# Side-chain replacements in a minibinder for phosphinothricin acetyltransferase

The target is phosphinothricin acetyltransferase from Streptomyces: MHEIYETAVELVPAITDDLPGIVAIQNHTAATSHARFATRPHRMEERRDWFAQFAETGPYRMLVARRGNQVLGYACSQCYRDQDAFRETVEVSIGLGEDSRGQGLGTALYRALFGLLADEPVHVALAGIALPNDVSVALHRKFGFAEIGTFNEYAVKNGQYLSSLWMQRLQSTPFPGPDRSCLLP

The starting design is a minibinder of 63 residues: MTIDEQIRQTLQQLVDKGYAVIIISVGRPLVEIPKFDGSPPDPEAIALRDRLRALLIEKRRQQ

A model of the two together, with the target as the first chain:
């Protein structure tokens, strides 16, 4: 049985019991910023249906960062669109609890997520970043995302038009350099 | 000492030196030891991180 170490943060695959903590972060972010476009708290039944897409294998993954039983953050790769042509495209997102920022957790979550996705049939990762959000843009650049373009004023929240920068990351076939076959990632 | 006691001791040594500890349990165990101020870890902290990682790998092997 895995032992919980209360002074450390553990990054693990999400389980159903994590969902209330994930949704609490999503709802807090939506209520206190423009970083999520939801105009009302998410209903738990809708979030259970949403959570069902994630598994321990395949392109659709959900990771949580926990200290003890407290969810501090999450990162996921989700279905971009329910059409066969997009089966190798994921949309990624990351959320951190308000008191969990500034501790390197976003980097750790994305490192773990993209480590898992490297072995999956994922060709493109997309991220839509509500602007302004220099921290999120910097994080995505760090992980190899390139800026594609801005959807200007395409969302409405609390009487304001909101824009998003869309970024993408292509997952290349591993490069077979002179000695790369002897090295692991 | 048990492997869990060794893990707790190593973890406490890192915390006592002022490091946060992040244990990544997906895939092969990894350990990150950031400091709030962003400074790089000293050689003793690196050794403790590597020891913690080795203990976590051994614990998984026993399961």
């Amino acid at each position: 049985m895995h032992e919980i170490y209360e002074t450390a943060v553990e990054l693990v695959p999400a389980i159903t019991d994590d969902l209330p903590g994930i949704v609490a972060i999503q709802n807090h972010t939506a209520a206190t910023s423009h970083a999520r476009f939801a105009t009302r708290p998410h209903r738990m039944e809708e979030r259970r249906d949403w959570f069902a897409q994630f598994a321990e294998t395949g392109p659709y993954r959900m990771l949580v960062a926990r200290r003890g039983n407290q969810v501090l953050g999450y990162a996921c790769s989700q279905c971009y669109r329910d059409q066969d042509a997009f089966r190798e495209t994921v949309e990624v997102s990351i959320g951190l609890g308000e008191d969990s920022r500034g501790q390197g957790l976003g980097t750790a979550l994305y490192r773990a997520l993209f480590g898992l996705l490297a072995d999956e049939p994922v060709h493109v990762a997309l991220a839509g970043i509500a602007l302004p959000n220099d921290v999120s843009v910097a994080l995505h650049r760090k992980f190899g995302f390139a800026e594609i373009g801005t959807f200007n004023e395409y969302a409405v929240k609390n009487g304001q038009y909101l824009s998003s920068l869309w970024m993408q990351r292509l997952q290349s076939t591993p490069f077979p350099g002179p000695d790369r076959s002897c090295l692991l990632p | 000492m048990t492997i869990d006691e060794q893990i707790r001791q190593t973890l406490q040594q890192l915390v006592d030196k002022g490091y946060a500890v992040i244990i990544i349990s997906v895939g092969r165990p990894l350990v990150e030891i950031p400091k709030f101020d962003g400074s790089p870890p000293d050689p003793e902290a690196i050794a403790l991180r590597d020891r913690l990682r080795a203990l976590l790998i051994e614990k998984r092997r026993q399961q």

The site centres on a target strand running from Val9 to Pro13, with which the binder's first strand pairs through backbone hydrogen bonds. On one side, the binder's helices meet the target's N-terminal loop at Glu3, Tyr5 and Ala8. On the other, the binder reaches a target helix bearing Ala108, Arg111, Ala112 and Leu116. All structures and effects on binding described here are computational predictions, not measurements.

## The C-terminus and the paired strand

With arginine in place of the binder's Gln63, predicted affinity is similar to that of the starting design. Neither side chain makes a lasting contact with the target from this terminal position, and glutamine stays.

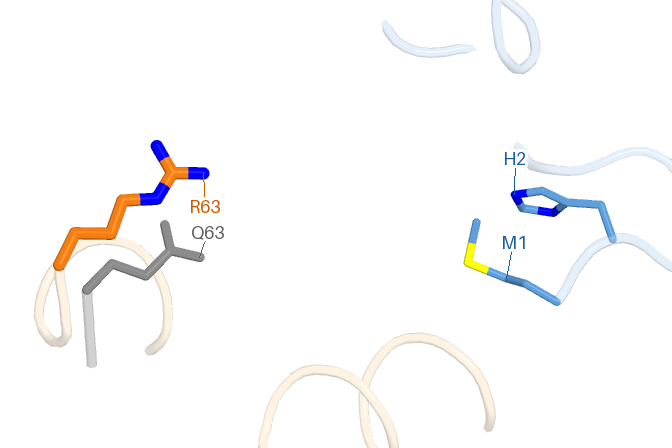
Arginine (orange) in place of Gln63 (gray), with target Met1 and His2 (blue). Dashes in these pictures mark polar contacts in a single prediction; the text counts only contacts that most of the models share.

Leucine in place of Ile23, in the binder's first strand, stabilizes the modelled complex. The backbone still bonds to target Val9 and Leu11, while the side chain now reaches target Tyr5 as well as Ala8. Moving the branch point away from the backbone may let it fit better against this loop. Leu23 is carried forward.

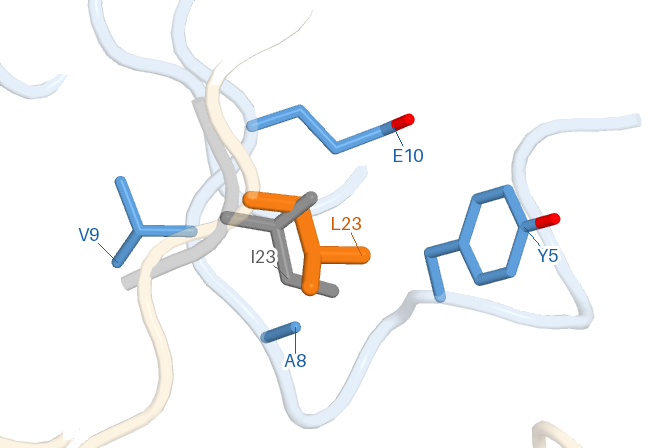
Leucine in place of Ile23, with target Tyr5, Ala8, Val9 and Glu10.

Introduced into the best design so far, proline in place of Val26 produces a predicted loss in binding. From the loop after the first strand, both residues touch target Val12, Pro13, Leu63 and Leu116, but binder Ile22 loses contact with target Val9 and Leu105. Proline's constrained backbone may disturb the preceding strand, and valine is kept.

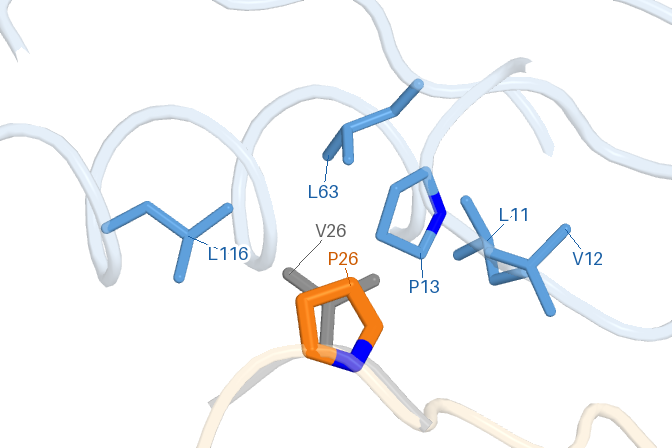
Proline in place of Val26, with target Val12, Pro13, Leu63 and Leu116.

With tryptophan in place of Ile22, in the first strand, the modelled association seems to improve. The larger ring keeps target Val9 and Leu105, gives up target Leu11, and extends to target Gln103, Gly104 and Ala108. Broader coverage around the start of the target helix plausibly accounts for the gain in this background. Trp22 is adopted.

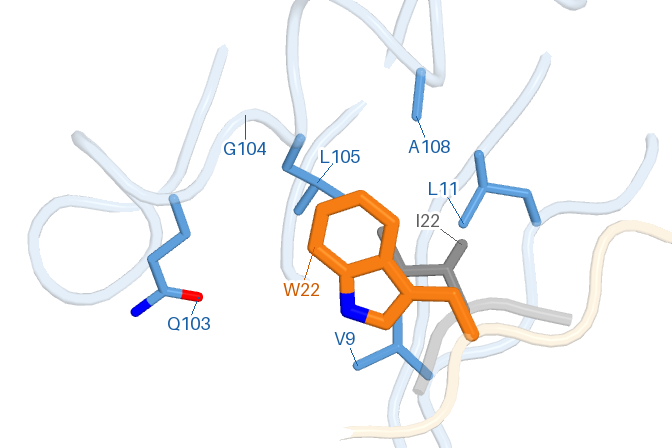
Tryptophan in place of Ile22, with target Val9, Leu11, Gln103, Gly104, Leu105 and Ala108.

Predicted binding with asparagine in place of Leu23 is far worse than that of the best design so far. Leucine lies against target Tyr5, Ala8 and Glu10, whereas the variant cannot be placed reliably on the target. Burying a polar amide here is probably costly despite its similar size, and leucine stays.

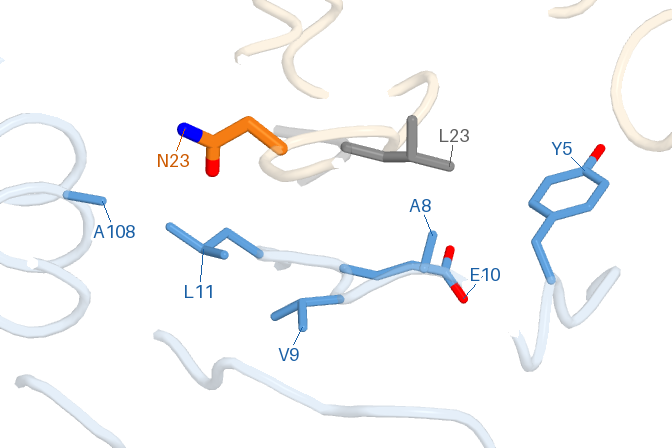
Asparagine in place of Leu23, laid onto the earlier design's pose, with target Tyr5, Ala8 and Glu10.

## The helices and the flanks of the strand

In the variant with tyrosine in place of Lys59, on the binder's second helix, the computed interaction is weakened. Lysine forms a hydrogen bond to target Tyr5, while tyrosine only grazes target Met1 and Glu3. The stiffer ring apparently cannot reproduce that bond, so Lys59 is retained.

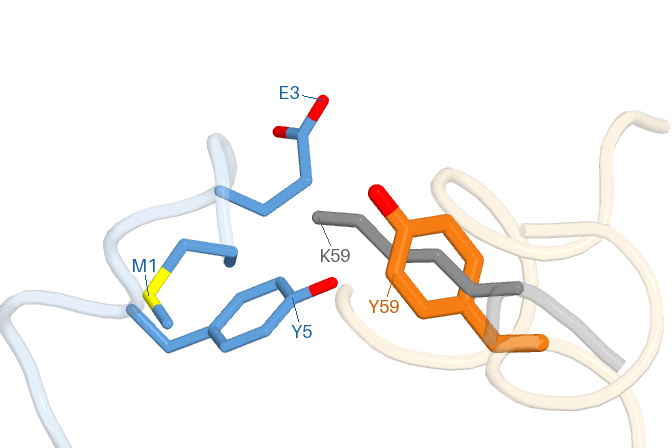
Tyrosine in place of Lys59, with target Met1, Glu3 and Tyr5.

A variant with phenylalanine in place of both Asp4 and Val26 has much lower predicted affinity and is set aside. Asp4, on the first helix, had hydrogen-bonded to target Tyr5 despite lying near the like charge of target Glu3. Val26 had nestled among target Val12, Leu63, Ala112 and Leu116. No dependable bound arrangement emerges, and either the lost bond or crowding by a ring could be responsible.

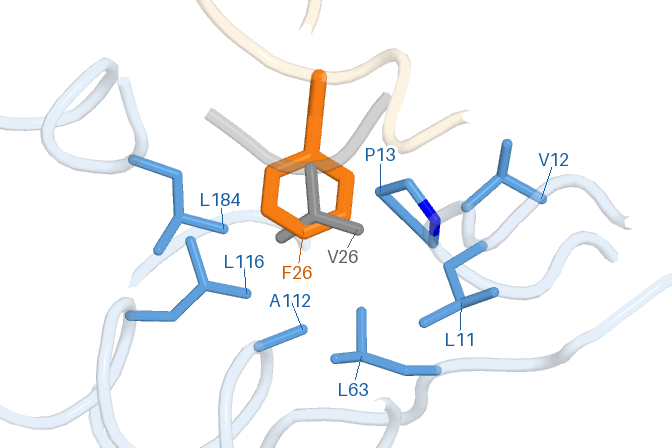
Phenylalanine in place of Val26, with target Val12, Pro13, Leu63, Ala112 and Leu116.

Isoleucine in place of Ala20, together with glutamate in place of Leu30, is predicted to stabilize the complex. Ile20, in the loop before the first strand, only brushes target Arg67, and position 30 in the second strand has no steady target partner before or after. A salt bridge appears between binder Arg8 and target Glu6, but the replaced residues' own contacts do not explain the gain. Both replacements are carried forward.

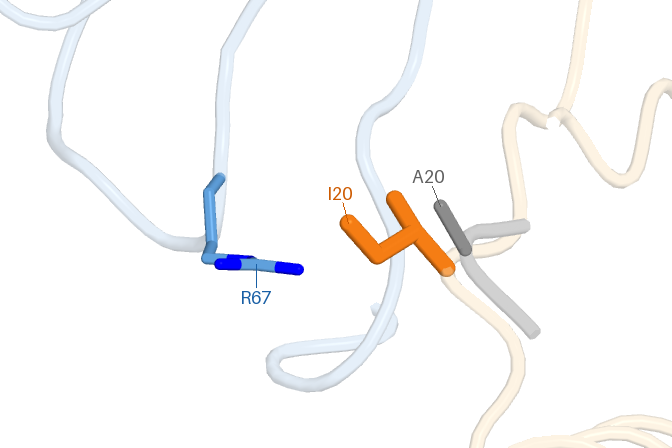
Isoleucine in place of Ala20, with target Arg67.

Proline in place of Trp22 and alanine in place of Leu23 together produce a large loss in predicted binding. The binder's position becomes uncertain, and neither is kept. Both remove nonpolar surface from the paired strand, and proline also suits a strand poorly, although their contributions cannot be separated.

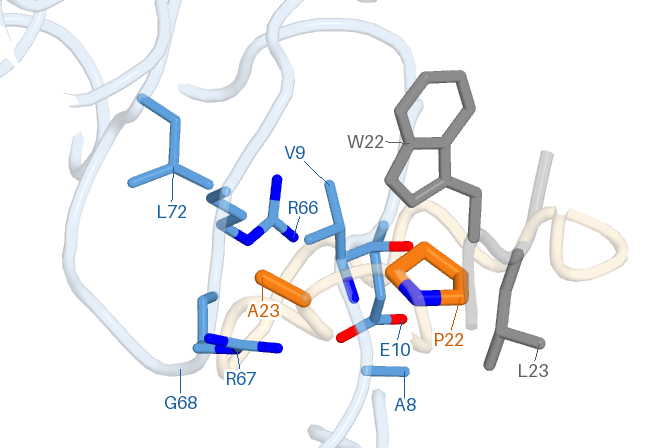
Proline and alanine in place of Trp22 and Leu23, laid onto the earlier design's pose, with target Ala8, Val9 and Glu10.

With asparagine in place of the binder's Leu11 and tyrosine in place of Gly27, the modelled association seems to deteriorate sharply. The leucine, on the first helix, had rested on target Ala8, and the loop glycine had lightly touched target Leu116. With no credible complex to inspect, lost nonpolar contact and an overfilled loop both remain possible causes. The pair is dropped.

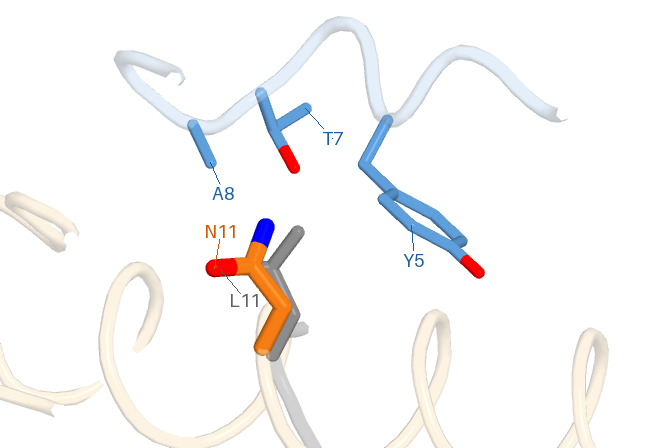
Asparagine in place of binder Leu11, laid onto the earlier design's pose, with target Tyr5, Thr7 and Ala8.

Binding with lysine in place of Ile7, on the first helix, is predicted to be worse than that of the best design so far. Lysine still lies against target Tyr5, and adds a hydrogen bond to it and a salt bridge to target Glu3. However, binder Asp4 loses its bond to that tyrosine, and binder Arg8 loses its packing against target Glu3 and its bond to the backbone of target Ile4. The new polar contacts seem to displace existing ones, and Ile7 stays.

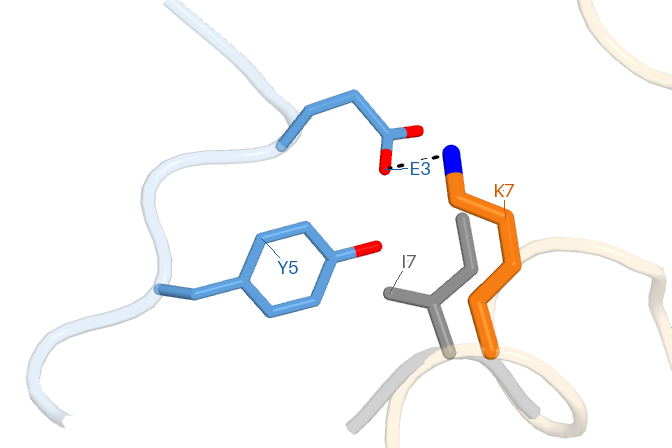
Lysine in place of Ile7, with target Glu3 and Tyr5.

## The target helix and its preceding loop

In the variant with histidine in place of Ile7, isoleucine in place of Val15 and serine in place of Glu32, the computed interaction is greatly weakened. The binder shifts, its positions 4 and 7 disengage from target Tyr5, and its second strand loses the salt bridge from Glu32 to target Arg111. Position 15 skims target Thr7 either way. Losses on both flanks of the site may contribute, and none of the replacements is retained.

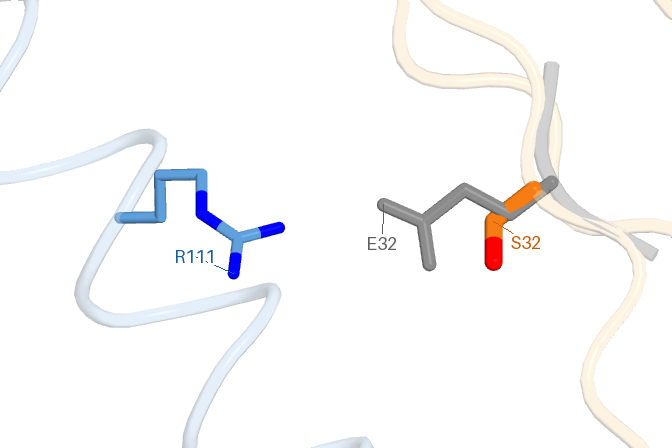
Serine in place of Glu32, with target Arg111.

Threonine in place of Phe36, in a binder loop, gives similar predicted affinity. The contact with target Gln103 disappears, as does the bridge from binder Arg8 to target Glu6, which suggests that neither contributes much. The best design so far is unchanged.

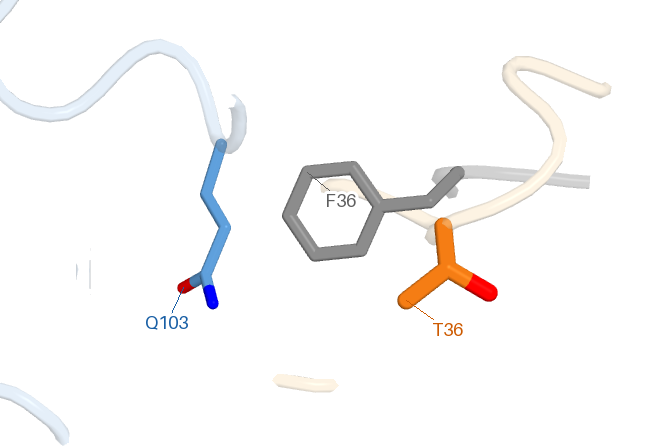
Threonine in place of Phe36, with target Gln103.

## The paired strand and its surroundings

Leucine in place of Ser25, just after the first strand, stabilizes the predicted complex. The backbone bond to target Leu11 persists, and the side chain now meets target Val12, probably burying more nonpolar surface. Binder Asp4 also parts from the like-charged target Glu3, while the bridge from binder Arg8 to target Glu6 is lost. Leu25 is carried forward.

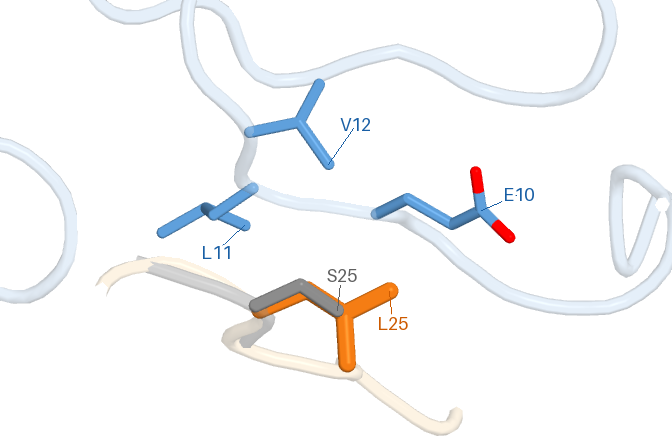
Leucine in place of Ser25, with target Glu10, Leu11 and Val12.

Introduced together, glutamate in place of Ile7, leucine in place of Val21 and glycine in place of Leu25 produce a large predicted loss in binding. The original residues had engaged target Tyr5, Val9, Leu11 and Val12, and the variant finds no well-defined position. Charge beside the tyrosine, altered strand packing or a more flexible backbone could each be at fault. All three are discarded.

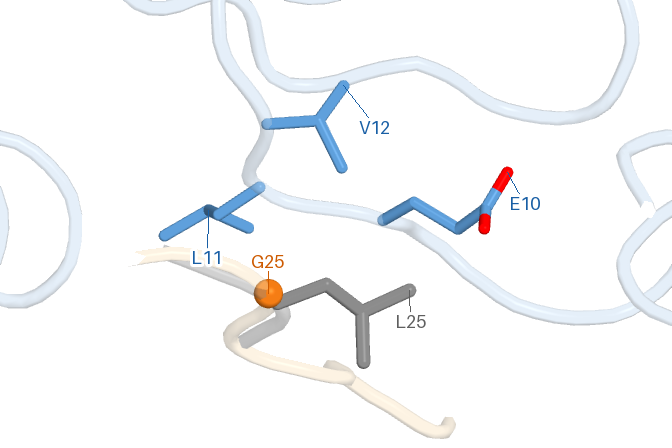
Glycine in place of Leu25, with target Glu10, Leu11 and Val12.

With isoleucine in place of both binder Leu11 and Trp22, and lysine in place of Phe36, the modelled association seems to improve. Ile11 adds target Thr7 to its contacts with Tyr5 and Ala8. Ile22 sits against target Leu11, Leu105 and Ala108, and Lys36 keeps the contact with target Gln103. Binder Ile20, Val21 and Leu25 gain contacts with target Gln103, Ala8 and Glu10 respectively, suggesting a closer fit along the strand. All three replacements are kept, but since tryptophan alone outperformed isoleucine earlier, the gain can be credited only to the combination.

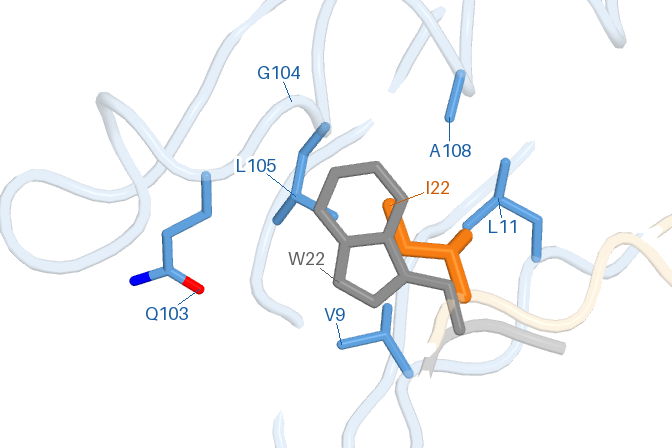
Isoleucine in place of Trp22, with target Val9, Leu11, Gln103, Gly104, Leu105 and Ala108.

Predicted binding with alanine in place of Val26 is on par with that of the best design so far. Alanine keeps target Val12 and Pro13 but no longer reaches Leu63 or Leu116. A new backbone hydrogen bond to target Leu11 may compensate. Valine remains.

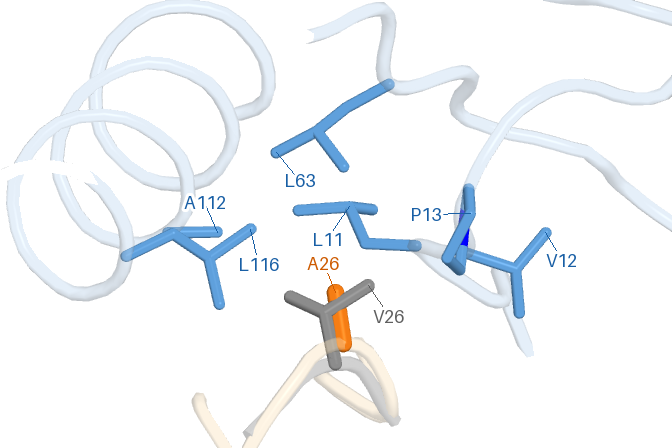
Alanine in place of Val26, with target Leu11, Val12, Pro13, Leu63 and Leu116.

## The interface as a whole

The best design overall differs from the start at Ile11, Ile20, Leu23, Leu25, Glu30 and Lys36, and is predicted to bind far better, with a confidently modelled interface: MTIDEQIRQTIQQLVDKGYIVILILVGRPEVEIPKKDGSPPDPEAIALRDRLRALLIEKRRQQ

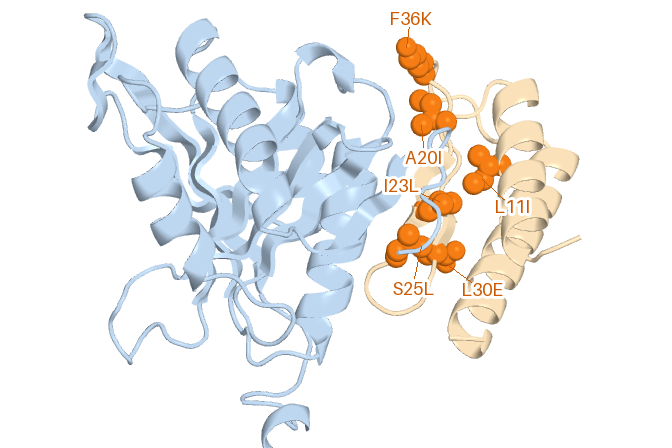
The final complex, with the target pale blue, the binder pale orange and the side chains that differ from the start as orange spheres.

The predictions favor a binder strand that pairs with target Val9 and Leu11 and carries nonpolar side chains from positions 21 to 25. Leucine at 23 and leucine at 25 each have the support of a single replacement. Position 22 accepts tryptophan or isoleucine, depending on its surroundings, and position 26 suits a small residue such as valine or alanine.

Around target Tyr5 and Ala8, the favored arrangement has aliphatic residues at binder positions 7 and 11, with Asp4 and Lys59 hydrogen-bonding to the tyrosine. Salt bridges from binder Arg8 to target Glu3 and from binder Glu32 to target Arg111 flank the site, although neither residue is varied alone. Binder positions 36 and 63 appear tolerant.

The predictions disfavor asparagine at 23, lysine at 7, proline at 26 and tyrosine at 59. Less certainly, because the evidence comes from combined replacements, they also argue against bulky rings at 26 and 27, polar residues at 11, and proline or glycine along the paired segment.